Designing a minibinder against a PadR family regulator

The target is a PadR family transcriptional regulator from Eubacteriales. The site spans helices and neighbouring strands, and it mixes tyrosines and a methionine with charged side chains, mostly basic ones.

Target sequence: MAEEIKEKKCACKGGNLDRFIQPIILLILAEEADTGYGVFKKMGEFSMFRESRPDATGVYRYLRIMEQRELLEQFESREAENKYKMKYRITKEGRECLANWKVTLTAYADAISELVGRMEEKEAKGYQL

Starting binder, 93 residues: MARKLSREELVKLYNKYEDPALDFAEDSIKNIDLSADELKAKFRKHFENADGALDLILGNKENAIAFIGMLFSGMMEDEDVERFMKKLRKHLQ

Here is the predicted structure of the unmutated complex.
């Protein structure tokens, strides 16, 4: 899916985290339904986004796309008398997608650990990094 | 002129026209100094392909306030929504 390009820095400085946005959204909403703004705030609690969190409008567009793919659904929540908010909640399809993400992310973690380990081996042998 | 819409009708319109509603909201949040004419123009631009929805929402000030309030309530802090809606009510009336 083509996405609006966010401010891009050199990837070596921690940019290019867009691939993790969808599984993080699913994880947040699996715990509790929330507004788009609420999801945006909770994403900032993840360490990988502490310095490079997508902006709020980018998050809203991800939520909309994920709803169109039936991973999420919206509902109107009554917060108080005459106070209403549109919230997202995870669907059964979204929970299945999240389970698949766990498998995919586990394989990623193993691959990343191997890569870092090879770099450490080079440093131990006196290669400059 | 246009009848007052129920909450269920407002939610149905939001769901049907969610993409232009989101675009309108993003556009509007970037510039809080809107005249009534500027707001109507932005709404018309984003909803130009939403046959009939313009007349229902813009043809009754209560519908417009309710729809826009529903749209913004999950997109910023509650205090910011309240300030924005207070200014919007003055511009619509």
């Amino acid at each position: 899916m083509a996405e609006e390009i966010k401010e891009k820095k050199c990837a070596c400085k921690g940019g290019n985290l867009d691939r993790f946005i969808q599984p993080i959204i699913l994880l947040i909403l699996a715990e509790e339904a929330d507004t788009g703004y609420g999801v945006f705030k909770k994403m900032g609690e993840f360490s990988m986004f502490r310095e490079s969190r997508p902006d709020a409008t980018g998050v809203y567009r991800y939520l909309r796309i994920m709803e169109q793919r039936e991973l999420l659904e919206q509902f109107e929540s009554r917060e108080a008398e005459n106070k209403y908010k549109m919230k997202y909640r995870i669907t059964k399809e979204g929970r299945e997608c999240l389970a698949n993400w766990k498998v995919t992310l586990t394989a990623y973690a193993d691959a990343i650990s191997e890569l870092v380990g090879r770099m450490e081996e080079k440093e131990a042998k006196g290669y400059q990094l | 002129m246009a009848r007052k819409l129920s909450r269920e009708e407002l939610v149905k319109l939001y769901n049907k026209y969610e993409d232009p509603a989101l675009d309108f909201a993003e556009d509007s949040i970037k510039n809080i100094d809107l005249s009534a004419d500027e707001l109507k123009a932005k709404f018309r631009k984003h909803f130009e392909n939403a046959d009939g929805a313009l007349d229902l929402i813009l043809g009754n000030k209560e519908n417009a306030i309710a729809f826009i309030g529903m749209l913004f309530s999950g997109m910023m802090e509650d205090e910011d929504v309240e300030r924005f809606m207070k200014k919007l009510r003055k511009h619509l009336q």

The binder meets the site mainly through helix 1, helix 4 and the stretch leading into helix 5. Every structure and outcome here is a computer prediction, with nothing measured in a lab. Each mutant carries several binder edits and is compared with the reference, the best design so far, which is initially the starting one.

The first mutant, p.Glu18Asp, p.Glu26Thr and p.Asp78Glu, is predicted to bind about as well as the reference. In helix 1, the shorter Asp18 gives up the salt bridge to target Arg64 and the hydrogen bond to target Gln74, while Thr26 touches target Tyr60 as well as Thr57. In helix 5, Glu78 still pairs with target Lys83 and Lys85. The reference stays.

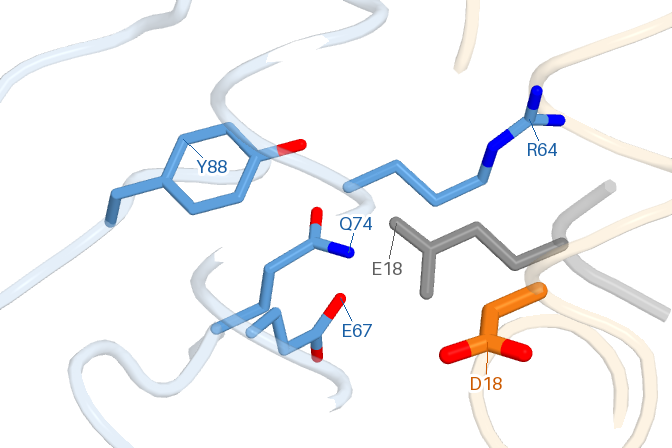
The p.Glu18Asp edit near target Arg64, Glu67 and Gln74, with the old side chain gray, the new one orange and target residues blue. Only one of the repeated predictions is pictured each time, with dashes for its possible hydrogen bonds; only those that persist from model to model count as bonds in the text.

With p.Tyr14His, p.Asn15Trp and p.Glu18Gln, all in helix 1, the design is a poorer predicted binder. Tyr14 lies against target Met86 and hydrogen-bonds to target Gln74, whereas the smaller histidine keeps only the methionine. Neutral Gln18 cannot form the salt bridge to target Arg64. Trp15 gains contact with target Met86, but apparently not enough to compensate.

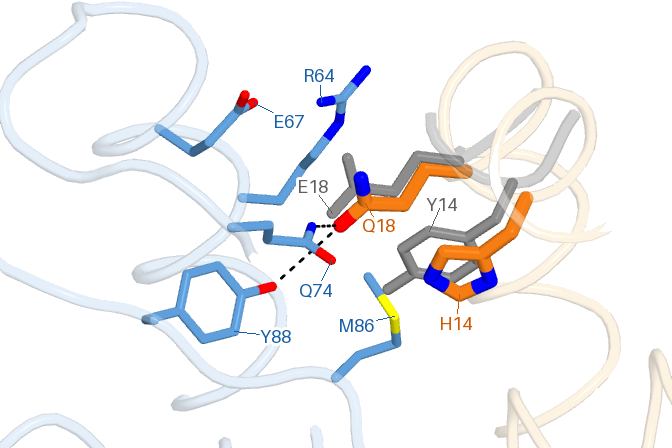
The p.Glu18Gln and p.Tyr14His edits with target Arg64, Gln74 and Met86.

Combining p.Glu18Ala, p.Ser73Ala and p.Met76Ile gives a mutant predicted to bind more weakly. Ala18 still touches target Arg64 but has no polar group for it or for target Gln74. Ala73 in helix 4 and Ile76 in the following loop change little. Position 18 is the obvious suspect, though Asp18 loses the same bonds in a mutant that holds level.

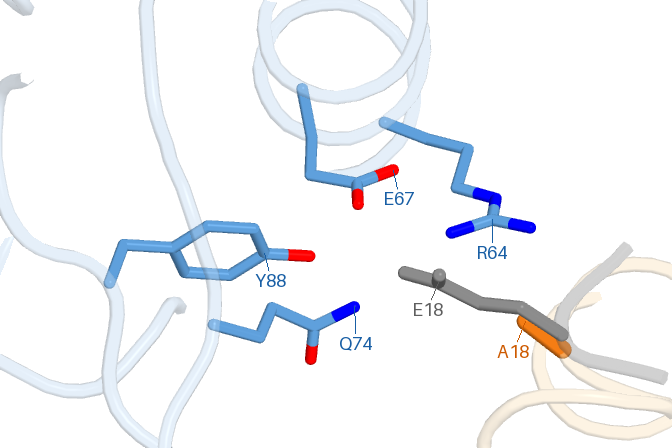
The p.Glu18Ala edit with target Arg64, Glu67 and Gln74.

The set p.Leu34Met, p.Asp37Glu and p.Glu77Pro makes a better predicted binder and becomes the reference. Positions 34, in a loop, and 37, in helix 2, make no lasting target contact. Pro77 gives up glutamate's salt bridge to target Lys41 and hydrogen bond to target Tyr37, but still rests on that tyrosine's ring. The backbone of binder Gly74, already bonded to target Tyr37, now also bonds to target Gly36. Proline may steady the loop, although no edit is isolated.

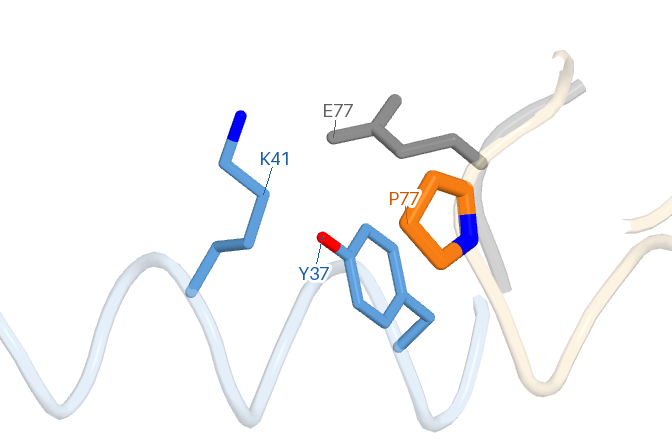
The p.Glu77Pro edit with target Tyr37 and Lys41.

Next come p.Glu26Asp, p.Ser73Lys and p.Pro77Leu, and predicted binding is far weaker. The model cannot place this mutant reliably, so its contacts are unknown. In the reference, Glu26 pairs with target Arg61, which a shorter acid might not reach. Ser73 lies against target Lys85, where another lysine could be repelled.

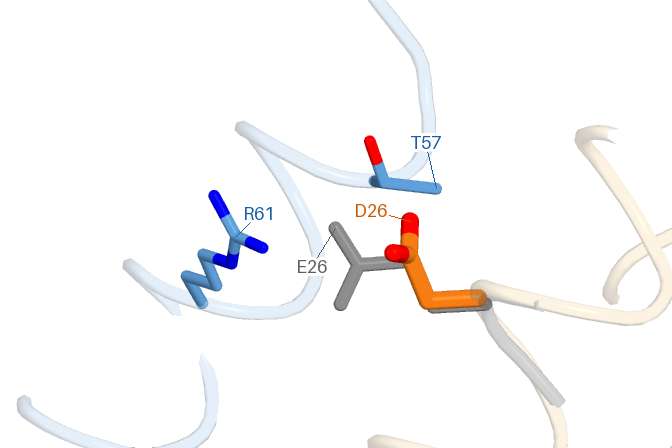
The p.Glu26Asp edit, laid onto the reference pose, with target Thr57 and Arg61.

The mutant with p.Tyr14His, p.Met70Phe and p.Gly74Gln is a much poorer predicted binder, with no trustworthy docking arrangement. Besides replacing Tyr14, it puts a rigid ring where flexible Met70 of helix 4 meets target Met86. It also adds a side chain where Gly74 comes close to the backbone of target Gly36 and Tyr37. Crowding is plausible at either place.

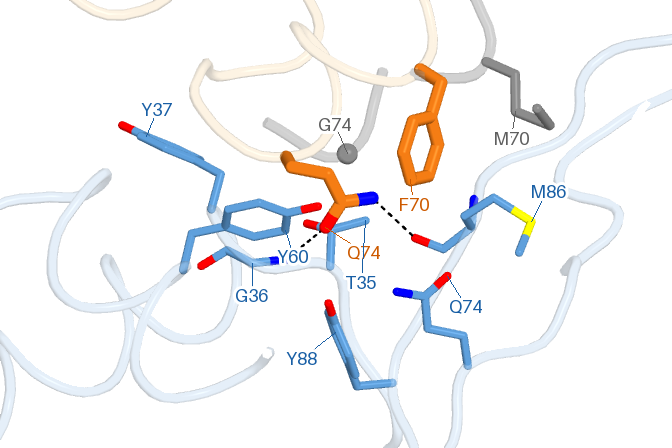
The p.Gly74Gln and p.Met70Phe edits with target Gly36, Tyr37 and Met86.

Making p.Asp23Ser, p.Glu26Arg and p.Pro77Glu leaves predicted binding essentially unchanged, and the reference stands. Ser23 in helix 1 loses the salt bridge to target Arg64, which binder Glu18 picks up. Arg26 brings like charge near target Arg61 but lies against target Thr57 and Tyr60. Glu77 recovers its bonds to target Tyr37 and Lys41, so gains and losses may cancel.

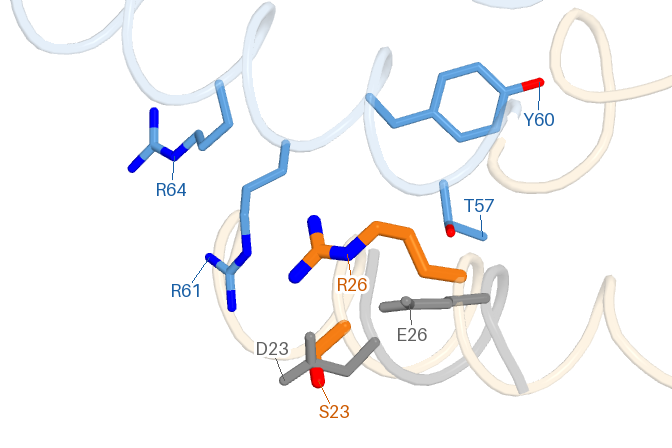
The p.Glu26Arg and p.Asp23Ser edits with target Thr57, Tyr60, Arg61 and Arg64.

Together, p.Tyr14Phe, p.Glu18Tyr and p.Asp78Glu are predicted to make the design bind more weakly. Tyr18 rests on target Arg64 and hydrogen-bonds to target Tyr88, and Glu78 reaches target Lys83 as well as Lys85. However, Phe14 has no hydroxyl, and both positions 14 and 18 let go of target Gln74, which may be the greater cost.

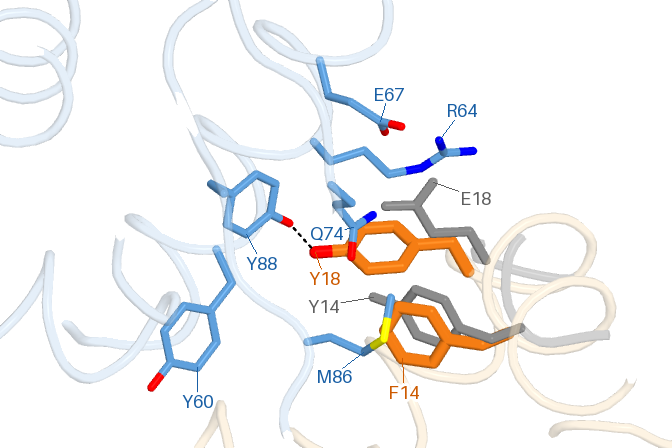
The p.Glu18Tyr and p.Tyr14Phe edits with target Arg64, Gln74, Met86 and Tyr88.

The mutant carrying p.Lys40Leu, p.Leu56Glu and p.Phe84His is predicted to bind more tightly and takes over as the reference. These positions, in helices 2, 3 and 5, have no stable contact with the target before or after. The salt bridge to target Arg64 passes from binder Asp23 to Glu18, but the contacts do not explain the gain.

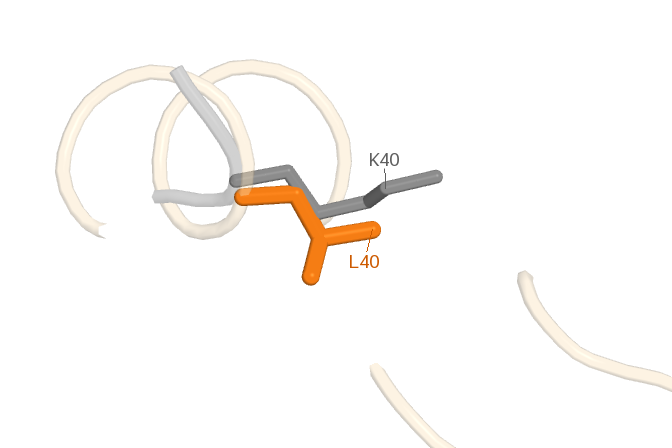
The p.Lys40Leu edit, with no target residue close enough to draw.

With p.Glu26Thr, p.Met75Trp and p.Pro77Val, the result is a far poorer predicted binder. Thr26 loses the salt bridge to target Arg61 and only grazes the surface. Trp75 in helix 4 touches target Gly36 and Tyr60 but lacks the backbone hydrogen bond that Met75 makes with that tyrosine. Val77 still meets target Tyr37, while binder Glu18 leaves target Arg64. The blame could be shared.

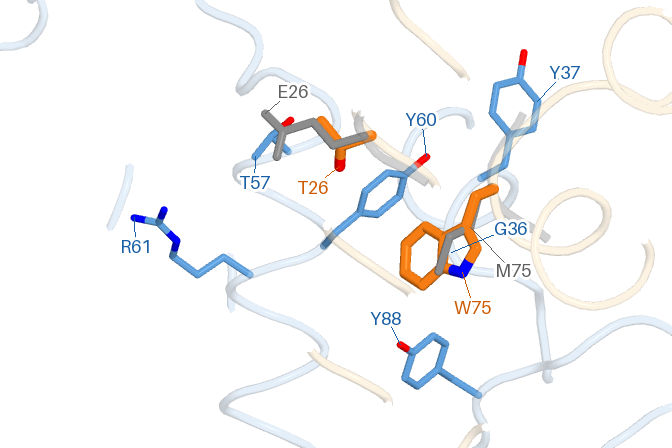
The p.Met75Trp and p.Glu26Thr edits with target Gly36, Thr57, Tyr60 and Arg61.

The combination p.Glu18Tyr, p.Ala21Gly and p.Phe72Leu is predicted to bind much more weakly. The binder shifts, and Tyr18 is left with just a backbone hydrogen bond to target Arg64, while binder Glu26 ends up near the like-charged target Asp55. Neither Ala21 in helix 1 nor Phe72 in helix 4 has a steady target contact, so replacing them may disturb the binder's own structure. Glycine, in particular, tends to loosen helices.

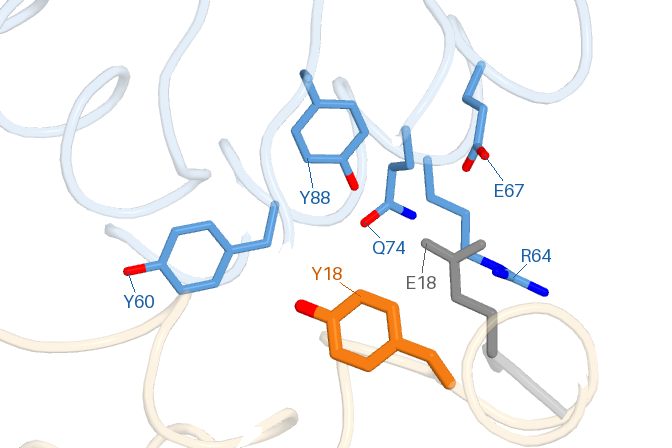
The p.Glu18Tyr edit with target Tyr60, Arg64 and Tyr88.

Putting p.Glu18Tyr, p.Ser73Ala and p.Met75Trp together yields a better predicted binder, which is the new reference. Tyr18 trades glutamate's salt bridge for packing against target Tyr60 and Arg64, with hydrogen bonds to target Tyr88 and the backbone of Tyr60. It also removes an acid from beside target Glu67. Trp75 keeps both the packing and the backbone bond with target Tyr60, and Ala73 only brushes the target. Binder Leu22 moves onto target Tyr60 and Arg61. Each edit also appears in a poorer mutant, so the benefit seems to depend on context, perhaps on enclosing target Tyr60 from several sides.

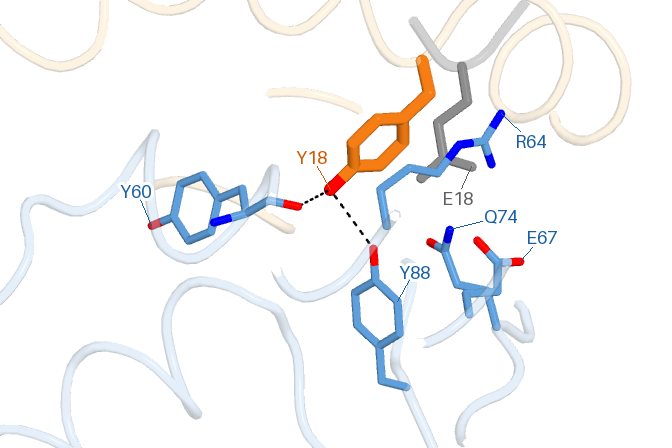
The p.Glu18Tyr edit among target Tyr60, Arg64, Glu67 and Tyr88.

For p.Arg7Thr, p.Tyr14Phe and p.Glu26Arg, the prediction is far weaker binding. Helix 1 loses polar anchors along its length: Thr7 cannot form the salt bridge to target Glu76, Phe14 releases target Gln74, and Arg26 no longer pairs with target Arg61. Arg26 is tolerated in an earlier mutant, so the accumulated losses are a likelier cause than that edit alone.

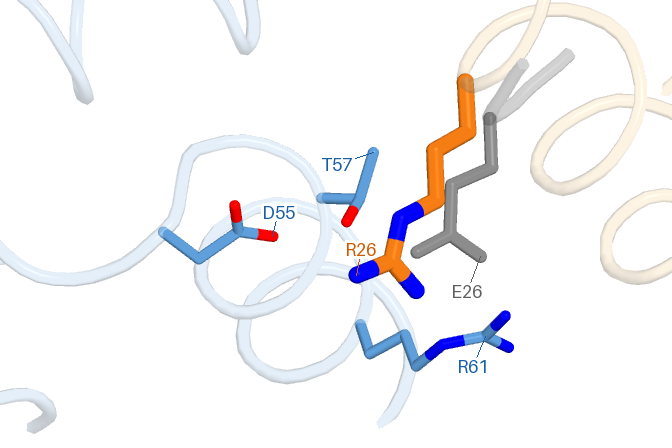
The p.Glu26Arg edit with target Asp55, Thr57 and Arg61.

A mutant with p.Leu22Trp, p.Met76Ala and p.Pro77Ile is a much poorer predicted binder. No dependable complex emerges. Leu22 in helix 1 fits against target Thr57, Tyr60 and Arg61, where tryptophan may be too bulky. The loop edits also remove proline from target Tyr37, along with a methionine that only skims it.

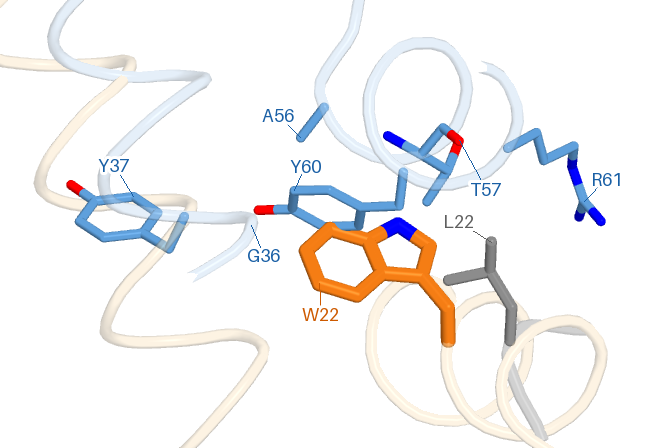
The p.Leu22Trp edit, laid onto the reference pose, with target Thr57, Tyr60 and Arg61.

Introducing p.Asp23Lys, p.Pro77Phe and p.Asp78Ser gives a design predicted to bind far more weakly, and its placement is again uncertain. The reference pairs Asp23 with target Arg61, and Asp78 with target Lys83 and Lys85. Removing those acids and adding a lysine probably suits this basic surface badly, and the loop loses its proline too.

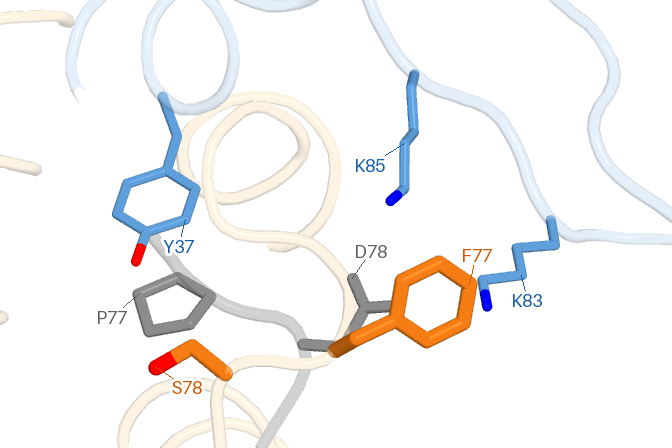
The p.Pro77Phe and p.Asp78Ser edits, laid onto the reference pose, with target Tyr37, Lys83 and Lys85.

With p.Leu22Ala, p.Glu26Lys and p.Ala73Pro, the mutant is a far poorer predicted binder. Ala22 and Lys26 both drop their contacts around target Thr57 and Arg61, and binder Tyr18 comes away from target Tyr60. Pro73 touches target Lys85 but may distort helix 4.

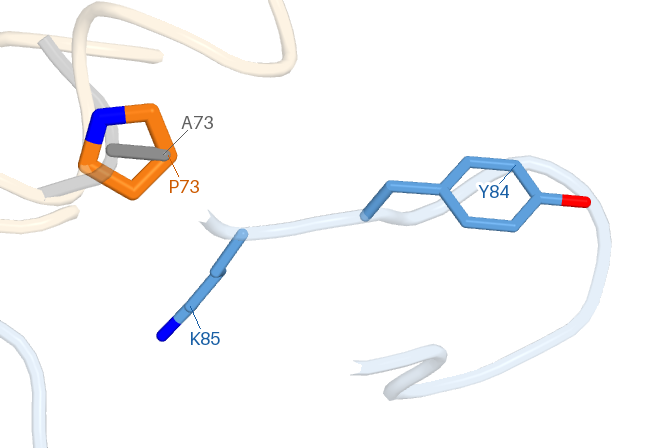
The p.Ala73Pro edit with target Tyr84 and Lys85.

The best design is therefore the reference set by p.Glu18Tyr, p.Ser73Ala and p.Met75Trp, which also carries p.Leu34Met, p.Asp37Glu, p.Glu77Pro, p.Lys40Leu, p.Leu56Glu and p.Phe84His. It is predicted to bind far more tightly than the start, with a confidently modelled interface.

Final sequence: MARKLSREELVKLYNKYYDPALDFAEDSIKNIDMSAEELLAKFRKHFENADGALDEILGNKENAIAFIGMLFAGWMPDEDVERHMKKLRKHLQ

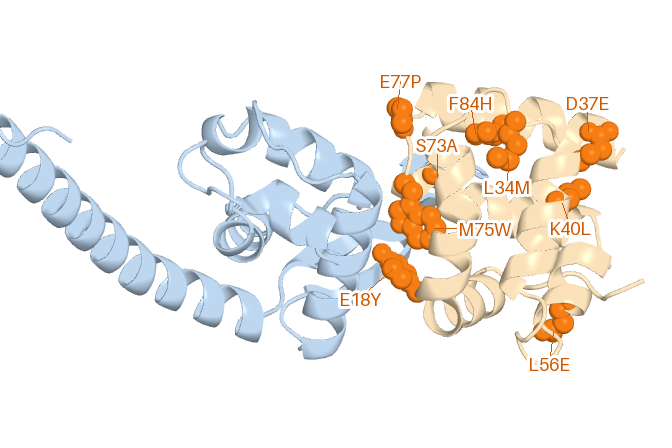
The final complex, target pale blue and binder pale orange, with side chains that differ from the start as orange spheres.

What the predictions favor, bearing in mind that no edit is tested alone, is packing around target Tyr60 from binder Tyr18, Trp75 and a medium-sized Leu22. On the target's strands, they favor Val11 and Met70 against Met86, and a tyrosine at binder position 14 whose hydroxyl reaches Gln74. Every mutant lacking that tyrosine fares worse. Binder Gly74 suits the close approach to the backbone of target Gly36 and Tyr37, with proline or glutamate at 77 against the tyrosine ring.

Around this, the predictions favor complementary charges: binder Arg7 for target Glu76, an acid at 78 for target Lys83 and Lys85, and Asp23 and Glu26 for target Arg61, though that pair can be replaced in some settings. The choices to avoid, each seen only in much poorer predicted binders, are lysine at 23, 26 or 73, proline at 73, glycine at 21, alanine or tryptophan at 22, glutamine at 74, and leucine, valine, isoleucine or phenylalanine at 77.